Substitutions in an antibody Fv directed at a mycobacterial OB domain

The starting design was an antibody Fv modelled against a transport-associated OB type 2 domain-containing protein from an unclassified Mycobacterium. It sat mainly on the target's loops, with the heavy chain supplying most of the interface. All structures and effects on binding described here were predicted by computation, and none was measured.

Target sequence: MVRPEAVTVTADPAGTAAVTSVSFLGAVSRVHIALPDGASVSAQMASSAARAFAPGDPVTVGIEPGGVLVTRP

Starting design: VH: EVQLQQSGPDLVKPGASVKISCKTSGYTFTYYAIHWVKQSHGKSLEWIGGIITRSGKTSYNQKFKDKATMTVDKSSSTGYMELRSLTSEDSAVYYCTRKPTALDGIIKLDYWGQGTLVTVSS VL: DIQMTQTTSSLSASLGDRVTITCSASQGIDNYLNWYQQKPDGTVKLLIYYASRLQSGVPSRFSGSGSGTDYSLTISNLEPEDIATYYCQQYYNSPATFGGGTKLEIK

Modelled complex:
Amino acid sequence: MVRPEAVTVTADPAGTAAVTSVSFLGAVSRVHIALPDGASVSAQMASSAARAFAPGDPVTVGIEPGGVLVTRP
Amino acid sequence: EVQLQQSGPDLVKPGASVKISCKTSGYTFTYYAIHWVKQSHGKSLEWIGGIITRSGKTSYNQKFKDKATMTVDKSSSTGYMELRSLTSEDSAVYYCTRKPTALDGIIKLDYWGQGTLVTVSS
Amino acid sequence: DIQMTQTTSSLSASLGDRVTITCSASQGIDNYLNWYQQKPDGTVKLLIYYASRLQSGVPSRFSGSGSGTDYSLTISNLEPEDIATYYCQQYYNSPATFGGGTKLEIK
Repeated sequence: MVRPEAVTVTADPAGTAAVTSVSFLGAVSRVHIALPDGASVSAQMASSAARAFAPGDPVTVGIEPGGVLVTRP
Repeated sequence: EVQLQQSGPDLVKPGASVKISCKTSGYTFTYYAIHWVKQSHGKSLEWIGGIITRSGKTSYNQKFKDKATMTVDKSSSTGYMELRSLTSEDSAVYYCTRKPTALDGIIKLDYWGQGTLVTVSS
Repeated sequence: DIQMTQTTSSLSASLGDRVTITCSASQGIDNYLNWYQQKPDGTVKLLIYYASRLQSGVPSRFSGSGSGTDYSLTISNLEPEDIATYYCQQYYNSPATFGGGTKLEIK
């Protein structure tokens, strides 16, 4: 399982994914992304960074190396 | 009725630069990225790079990052590609093409310009 | 870079034939593959995207198939307007790369 804050999003004219929407949550925002196979993913970032994205933008999605959540029961 | 109209052919000397224009019409310019493709003398096509017309963000094939510079002018709905330090290896037909930014998320180059022949003479 | 190979550079067929053009990738590309038609005058047109999806306005006699590393474009009922060179193109990894093309001639 990958936390939204561990998902990286880069605007990329060659990207295979696309932004579907941006949800403002206050100091942070969530960028919602459609993948080519129809799945979706969300990336959480500072709202100032989220201004770089708009619905329809092509993007590349990744996972930050230190972004794996270690969970306990 | 989507059209990408490219500038005419260019004959240039080695070491010079050329700037190719790609004037678009029939659609909303900022909804589609523009990509550029090279075709050398009856050969395969090579992807040069693309530019998001809304933001100006670019991505280049590493092979071309020191050769090509892509820009856009939103007010005239026109994309540009400048090729610098020309050599005979740069003689080719160059195409602009558009990529939908719609939610299908799939890279497809759905409309192409007519191509611009660049000939570098020695 | 992912290399795309179209081993057949030129192909002759008769009107009405069923023609299959193949394309192989140097690694799996997960159906991130398009087919383009380039007419003799240089005009380029998208035919098939995502390996098998037909682009709007393209005749249904064109179809795409394949998976993994091996992909095909099929033209059923060949027509005179199909004289062209056909290119596959992967977009699984940057840079996007194209096959060498298959020139189709009508005999």

Residues are numbered sequentially along each chain, with H: and L: marking the antibody's heavy and light chains; target residues carry no prefix. The target segment from Ala11 to Thr16 lay against H:His35, H:Trp47, H:Ile52, H:Lys57, H:Ser59 and H:Ile107. H:Arg54 and H:Thr101 met a second segment, from Ala52 to Pro58, while L:Tyr32 and L:Tyr91 rested on Thr16.

1. Changing H:glycine 50 to valine together with L:tyrosine 32 to leucine left the score essentially unchanged, and neither substitution was kept. Valine packed against Pro13 and Ala14, where glycine had only grazed Pro13; leucine retained the tyrosine's contact with Pro36 but lost Thr16. Elsewhere, new packing on Pro36 and Asp37 may have offset the loss of the H:His35 hydrogen bond to Pro13 and of the H:Ile52 contacts with Ala11 and Asp12.

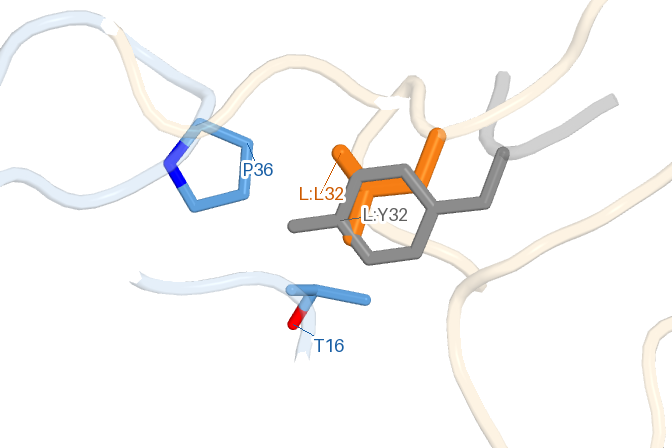
L:tyrosine 32 to leucine beside Thr16 and Pro36, with the old side chain gray, the new one orange and target residues blue. Dashes in these pictures mark polar contacts in a single prediction; some don't hold up in repeat predictions, and the text doesn't count them.

2. The pairing of H:threonine 58 to alanine with H:threonine 101 to isoleucine was disfavored by the calculation. H:Thr58 had scarcely reached Pro13, whereas H:Thr101 had hydrogen-bonded to the Gly56 backbone and packed against Gly56 and Pro58. Both substitutions removed a hydroxyl, but the variant had no reliable pose and neither could be blamed alone.

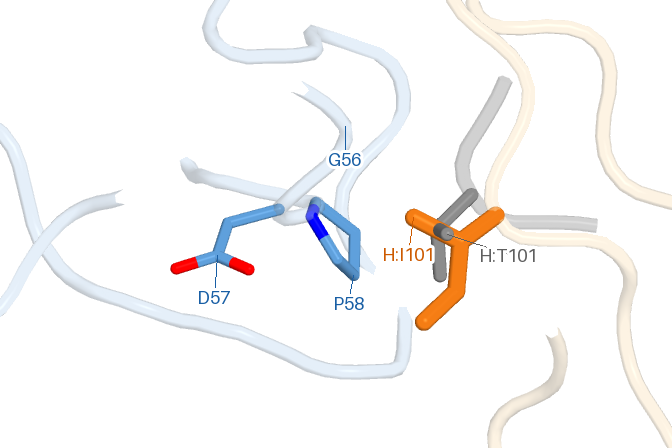
H:threonine 101 to isoleucine near Gly56, Asp57 and Pro58.

3. Taken alone, H:glycine 50 to serine was expected to hurt. It placed a small polar group where glycine had brushed Pro13. A hydroxyl may have been a poor neighbor for that nonpolar ring, although the complex was too uncertain to show this.

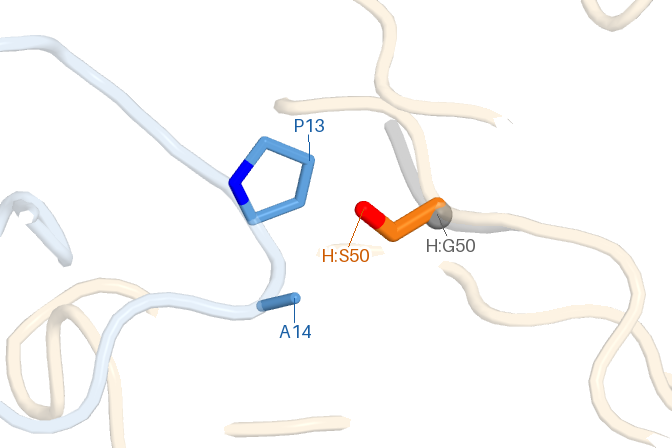
H:glycine 50 to serine, laid onto the earlier pose beside Pro13 and Ala14.

4. The variant combining H:arginine 54 to serine with H:isoleucine 107 to valine was inferior by the score. Arginine had formed a salt bridge with Asp57, hydrogen-bonded to the Ala52 backbone and lain against Ala54; isoleucine had covered Ala14, Gly15 and Thr16. Shortening either side chain could have cost contacts, but no dependable pose emerged.

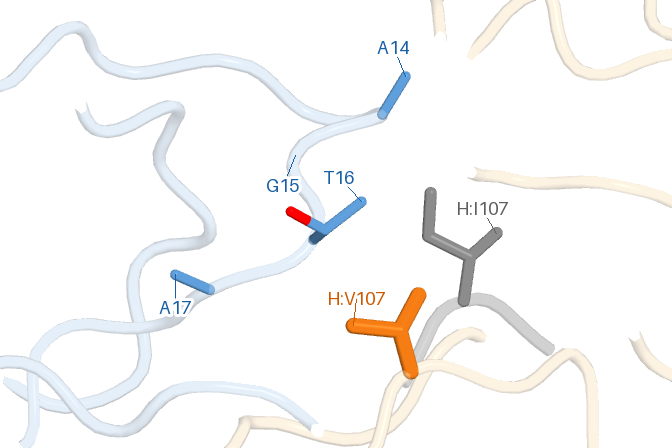
H:isoleucine 107 to valine alongside Ala14, Gly15, Thr16 and Ala17.

5. The calculation disfavored H:glycine 50 to leucine, and the starting design remained the best design so far. The variant could not be placed with confidence. Leucine, longer than the valine of the first variant, may have crowded Pro13.

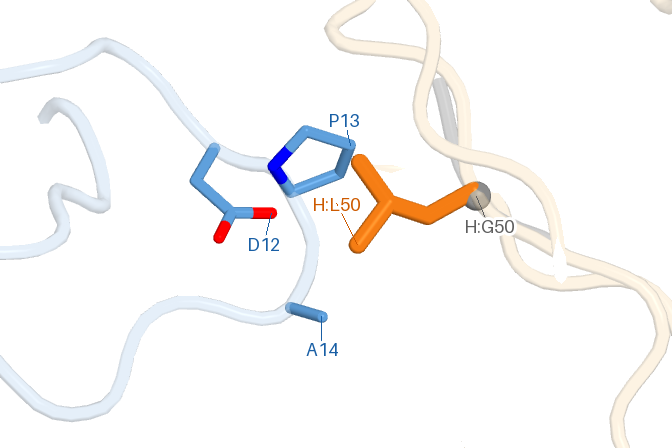
H:glycine 50 to leucine, superimposed on the earlier pose near Asp12, Pro13 and Ala14.

6. Together, H:threonine 101 to serine and H:isoleucine 107 to phenylalanine were expected to help, and both were carried forward. Serine still touched Gly56 but lacked the threonine's hydrogen bond and its contact with Pro58. Phenylalanine packed against Ala14 alone, giving up Gly15 and Thr16. These reduced contacts did not explain the gain, which could not be assigned to either substitution separately.

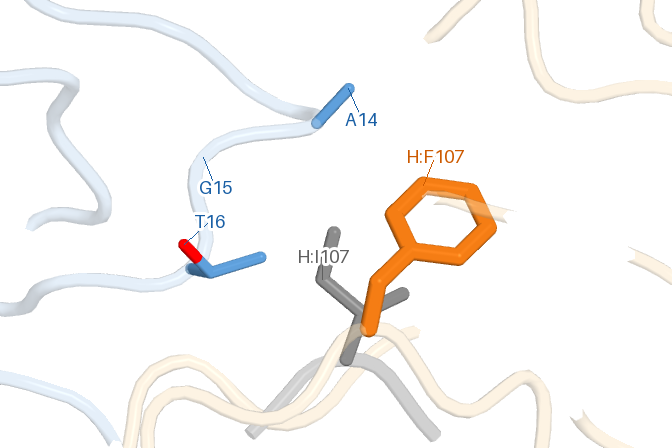
H:isoleucine 107 to phenylalanine beside Ala14, Gly15 and Thr16.

7. With H:aspartate 104 to proline, the variant was superior by the score and became the best design so far. Aspartate, in the third heavy-chain binding loop, had barely reached Pro36. Proline packed against the strand residues Ala18 and Ala34, and neighboring H:Gly105 gained a backbone-to-backbone hydrogen bond with Thr16. The nonpolar ring probably suited these alanines better than a carboxylate, and its rigidity may have positioned the loop for that bond.

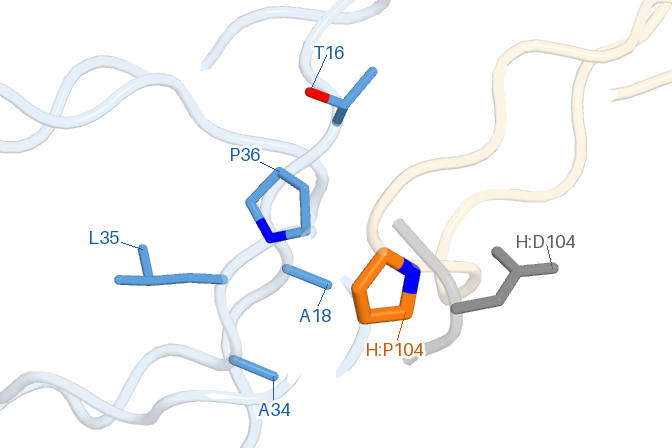
H:aspartate 104 to proline among Thr16, Ala18, Ala34, Leu35 and Pro36.

8. Changing H:arginine 54 to phenylalanine was strongly disfavored by the calculation. No trustworthy pose was obtained, but a phenyl ring could supply neither the charge that had paired with Asp57 nor the hydrogen bond to Ala52, a likely reason for the decline.

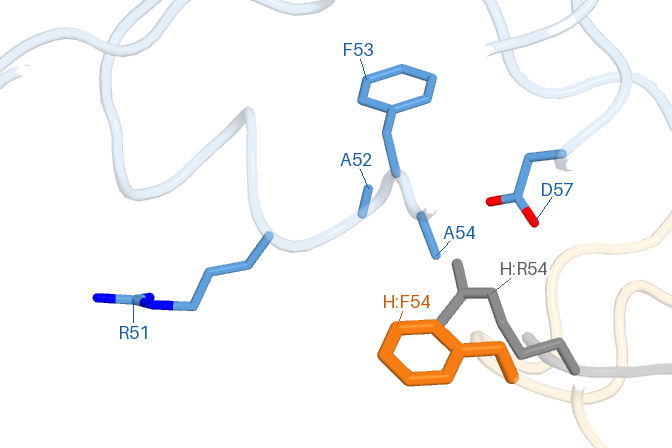
H:arginine 54 to phenylalanine near Arg51, Ala52, Phe53, Ala54 and Asp57.

9. The substitution of H:isoleucine 52 to glutamate was expected to hurt greatly. Isoleucine had bridged the two target segments, touching Ala11, Asp12, Pro13 and Pro58. Glutamate made no stable contact, and the antibody adopted a different pose. A negative charge was presumably ill suited to a largely nonpolar patch bordered by Asp12.

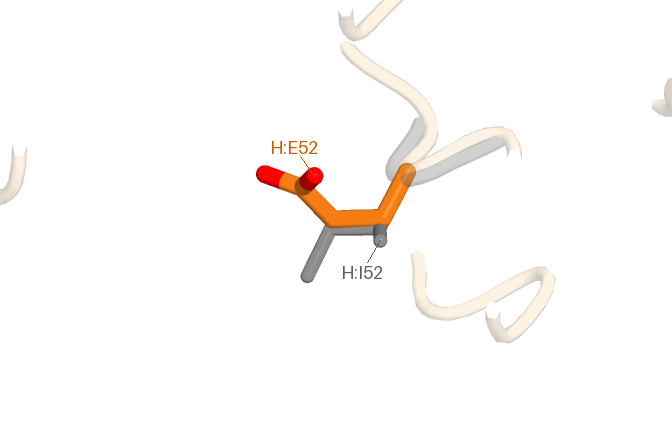
H:isoleucine 52 to glutamate, with the earlier antibody laid onto the new pose and no target residue near enough to draw.

10. By the score, the variant carrying H:glycine 50 to tyrosine was far inferior. Its placement was uncertain, but the space between glycine and Pro13 was plausibly too small for an aromatic ring.

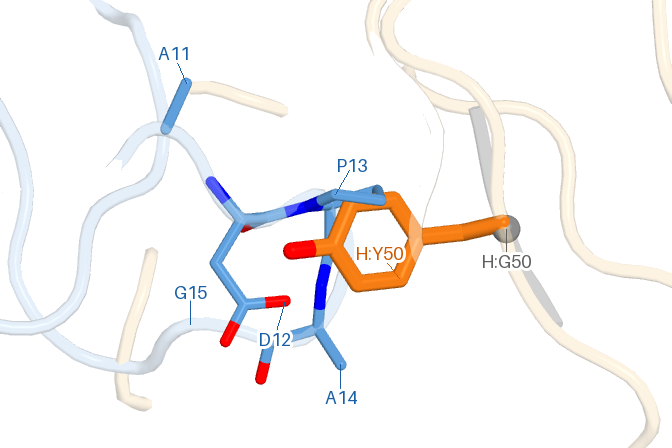
H:glycine 50 to tyrosine, overlaid on the earlier pose with Ala11 through Gly15.

11. The calculation disfavored H:phenylalanine 107 to valine. The smaller side chain touched Thr16 instead of Ala14, suggesting that a broad aromatic surface against Ala14 was worth more. This supported phenylalanine over valine, without isolating its advantage over the original isoleucine.

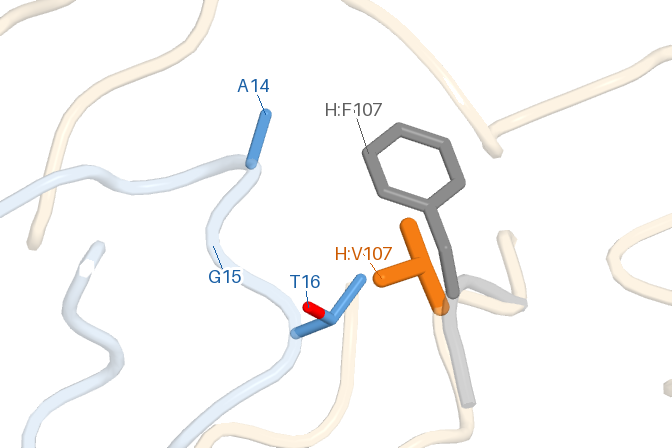
H:phenylalanine 107 to valine beside Ala14, Gly15 and Thr16.

12. Converting H:arginine 54 to asparagine was expected to hurt severely, and left the pose unresolved. Although able to donate hydrogen bonds, asparagine was uncharged and probably too short to engage Ala52 and Asp57 as arginine had.

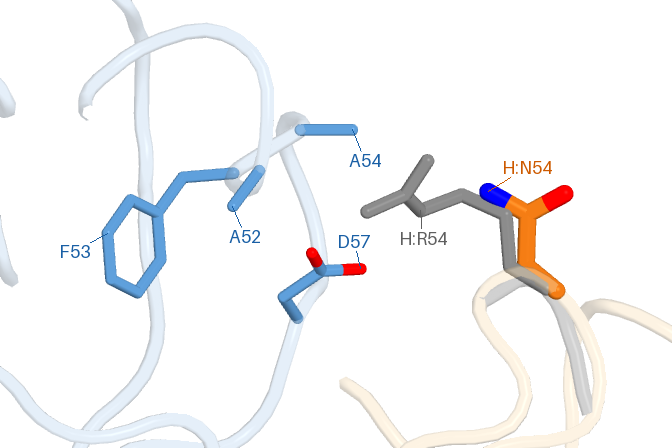
H:arginine 54 to asparagine near Ala52, Phe53, Ala54 and Asp57.

13. The change of H:glycine 50 to arginine was heavily disfavored by the calculation. No credible complex resulted, perhaps because arginine brought both bulk and charge into the space beside Pro13.

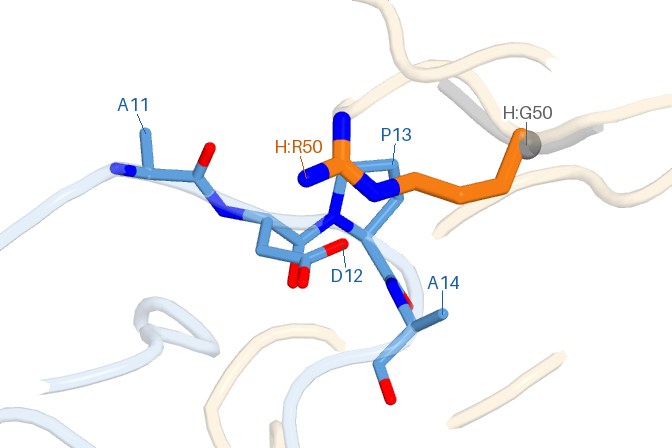
H:glycine 50 to arginine, laid onto the earlier pose with Ala11 through Ala14.

14. Tried again, now on the best design so far, H:glycine 50 to serine was far inferior by the score. Once more the pose was unreliable. Size alone seemed an insufficient explanation, since the larger valine had been tolerated alongside a light-chain substitution; the cost of burying a hydroxyl against Pro13 may have mattered more.

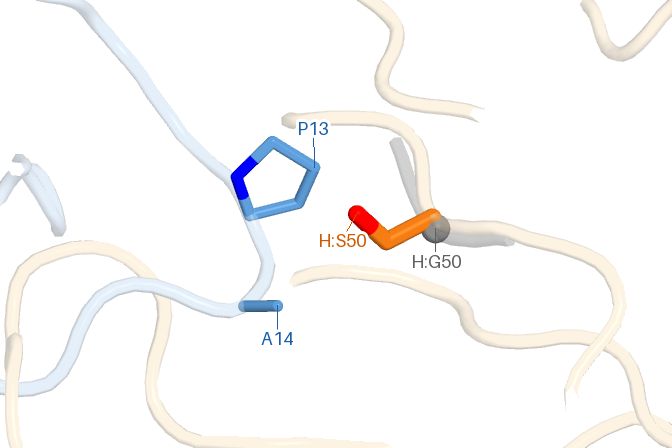
H:glycine 50 to serine, superimposed on the earlier pose next to Pro13 and Ala14.

15. Exchanging H:arginine 54 to lysine was expected to hurt greatly. Lysine preserved the positive charge but only skimmed Ala54, Pro55 and Asp57, forming neither the salt bridge nor the hydrogen bond to Ala52. The site therefore appeared to depend on arginine's reach and its flat guanidinium group, which can donate hydrogen bonds in several directions.

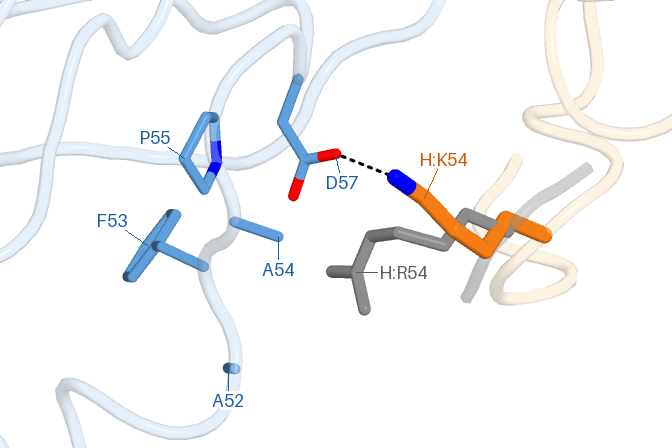
H:arginine 54 to lysine near Ala52, Phe53, Ala54, Pro55 and Asp57.

16. The calculation favored H:alanine 33 to threonine, which was carried forward. Alanine, in the first heavy-chain binding loop, had made only glancing contact with Pro13. Threonine hydrogen-bonded to the Pro13 backbone and packed against both Pro13 and Pro58. Elsewhere, H:Lys99 gained contact with Ala14 while H:Pro104 lost Ala18. Threonine probably suited the site by offering a hydroxyl to the backbone and a methyl group to the proline rings.

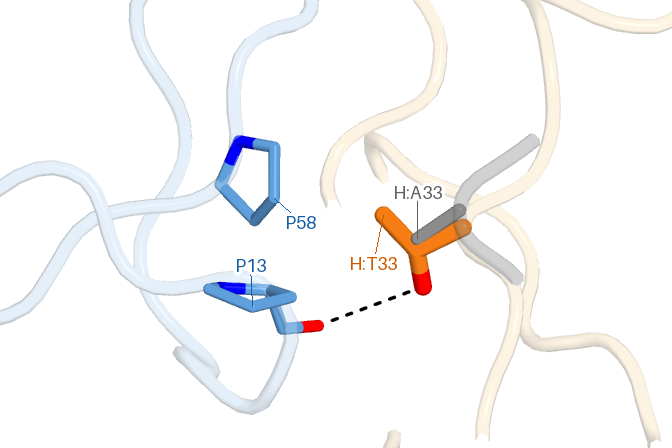
H:alanine 33 to threonine beside Pro13 and Pro58.

17. The variant with H:arginine 54 to glycine was far inferior by the score. Without a side chain, the position lost its hold on Ala52, Ala54 and Asp57. H:Pro104 regained contact with Ala18, but this evidently did not compensate.

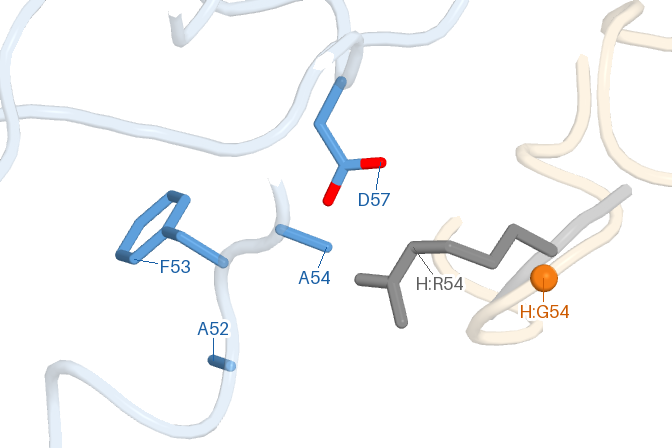
H:arginine 54 to glycine near Ala52, Phe53, Ala54 and Asp57.

The best design overall was variant 16, which carried H:Thr33, H:Ser101, H:Pro104 and H:Phe107 with an unchanged light chain. It was far superior to the starting design by the score, and its interface was predicted with confidence.

Final design: VH: EVQLQQSGPDLVKPGASVKISCKTSGYTFTYYTIHWVKQSHGKSLEWIGGIITRSGKTSYNQKFKDKATMTVDKSSSTGYMELRSLTSEDSAVYYCTRKPSALPGIFKLDYWGQGTLVTVSS VL: DIQMTQTTSSLSASLGDRVTITCSASQGIDNYLNWYQQKPDGTVKLLIYYASRLQSGVPSRFSGSGSGTDYSLTISNLEPEDIATYYCQQYYNSPATFGGGTKLEIK

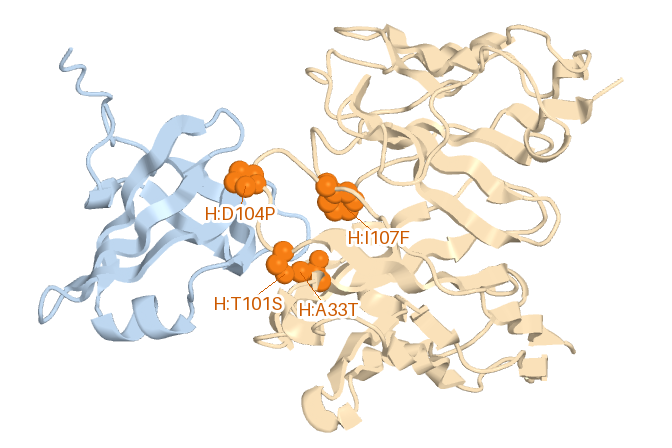
The whole final complex, with the target pale blue, the antibody pale orange and side chains that differ from the start as orange spheres.

Taken together, the predictions favored a binder that enclosed Pro13 and Ala14 with close packing while hydrogen-bonding to exposed target backbone. H:Thr33 and H:His35 supplied the bonds to Pro13, the aromatic H:Trp47 and H:Phe107 covered Ala14, and the nonpolar H:Ile52 spanned Pro13 and Pro58. Nearby, the calculation preferred proline at H:104 against Ala34, with the H:Gly105 backbone bonded to Thr16. At H:54 it preferred arginine, engaging both Asp57 and the Ala52 backbone, over every alternative tried. Glycine remained the safest choice at H:50, where valine was tolerated in a paired substitution. The changes to avoid, on these predictions, were polar or large side chains at H:50, a negative charge at H:52, shrinking H:107 to valine, and replacing H:Arg54, even with lysine.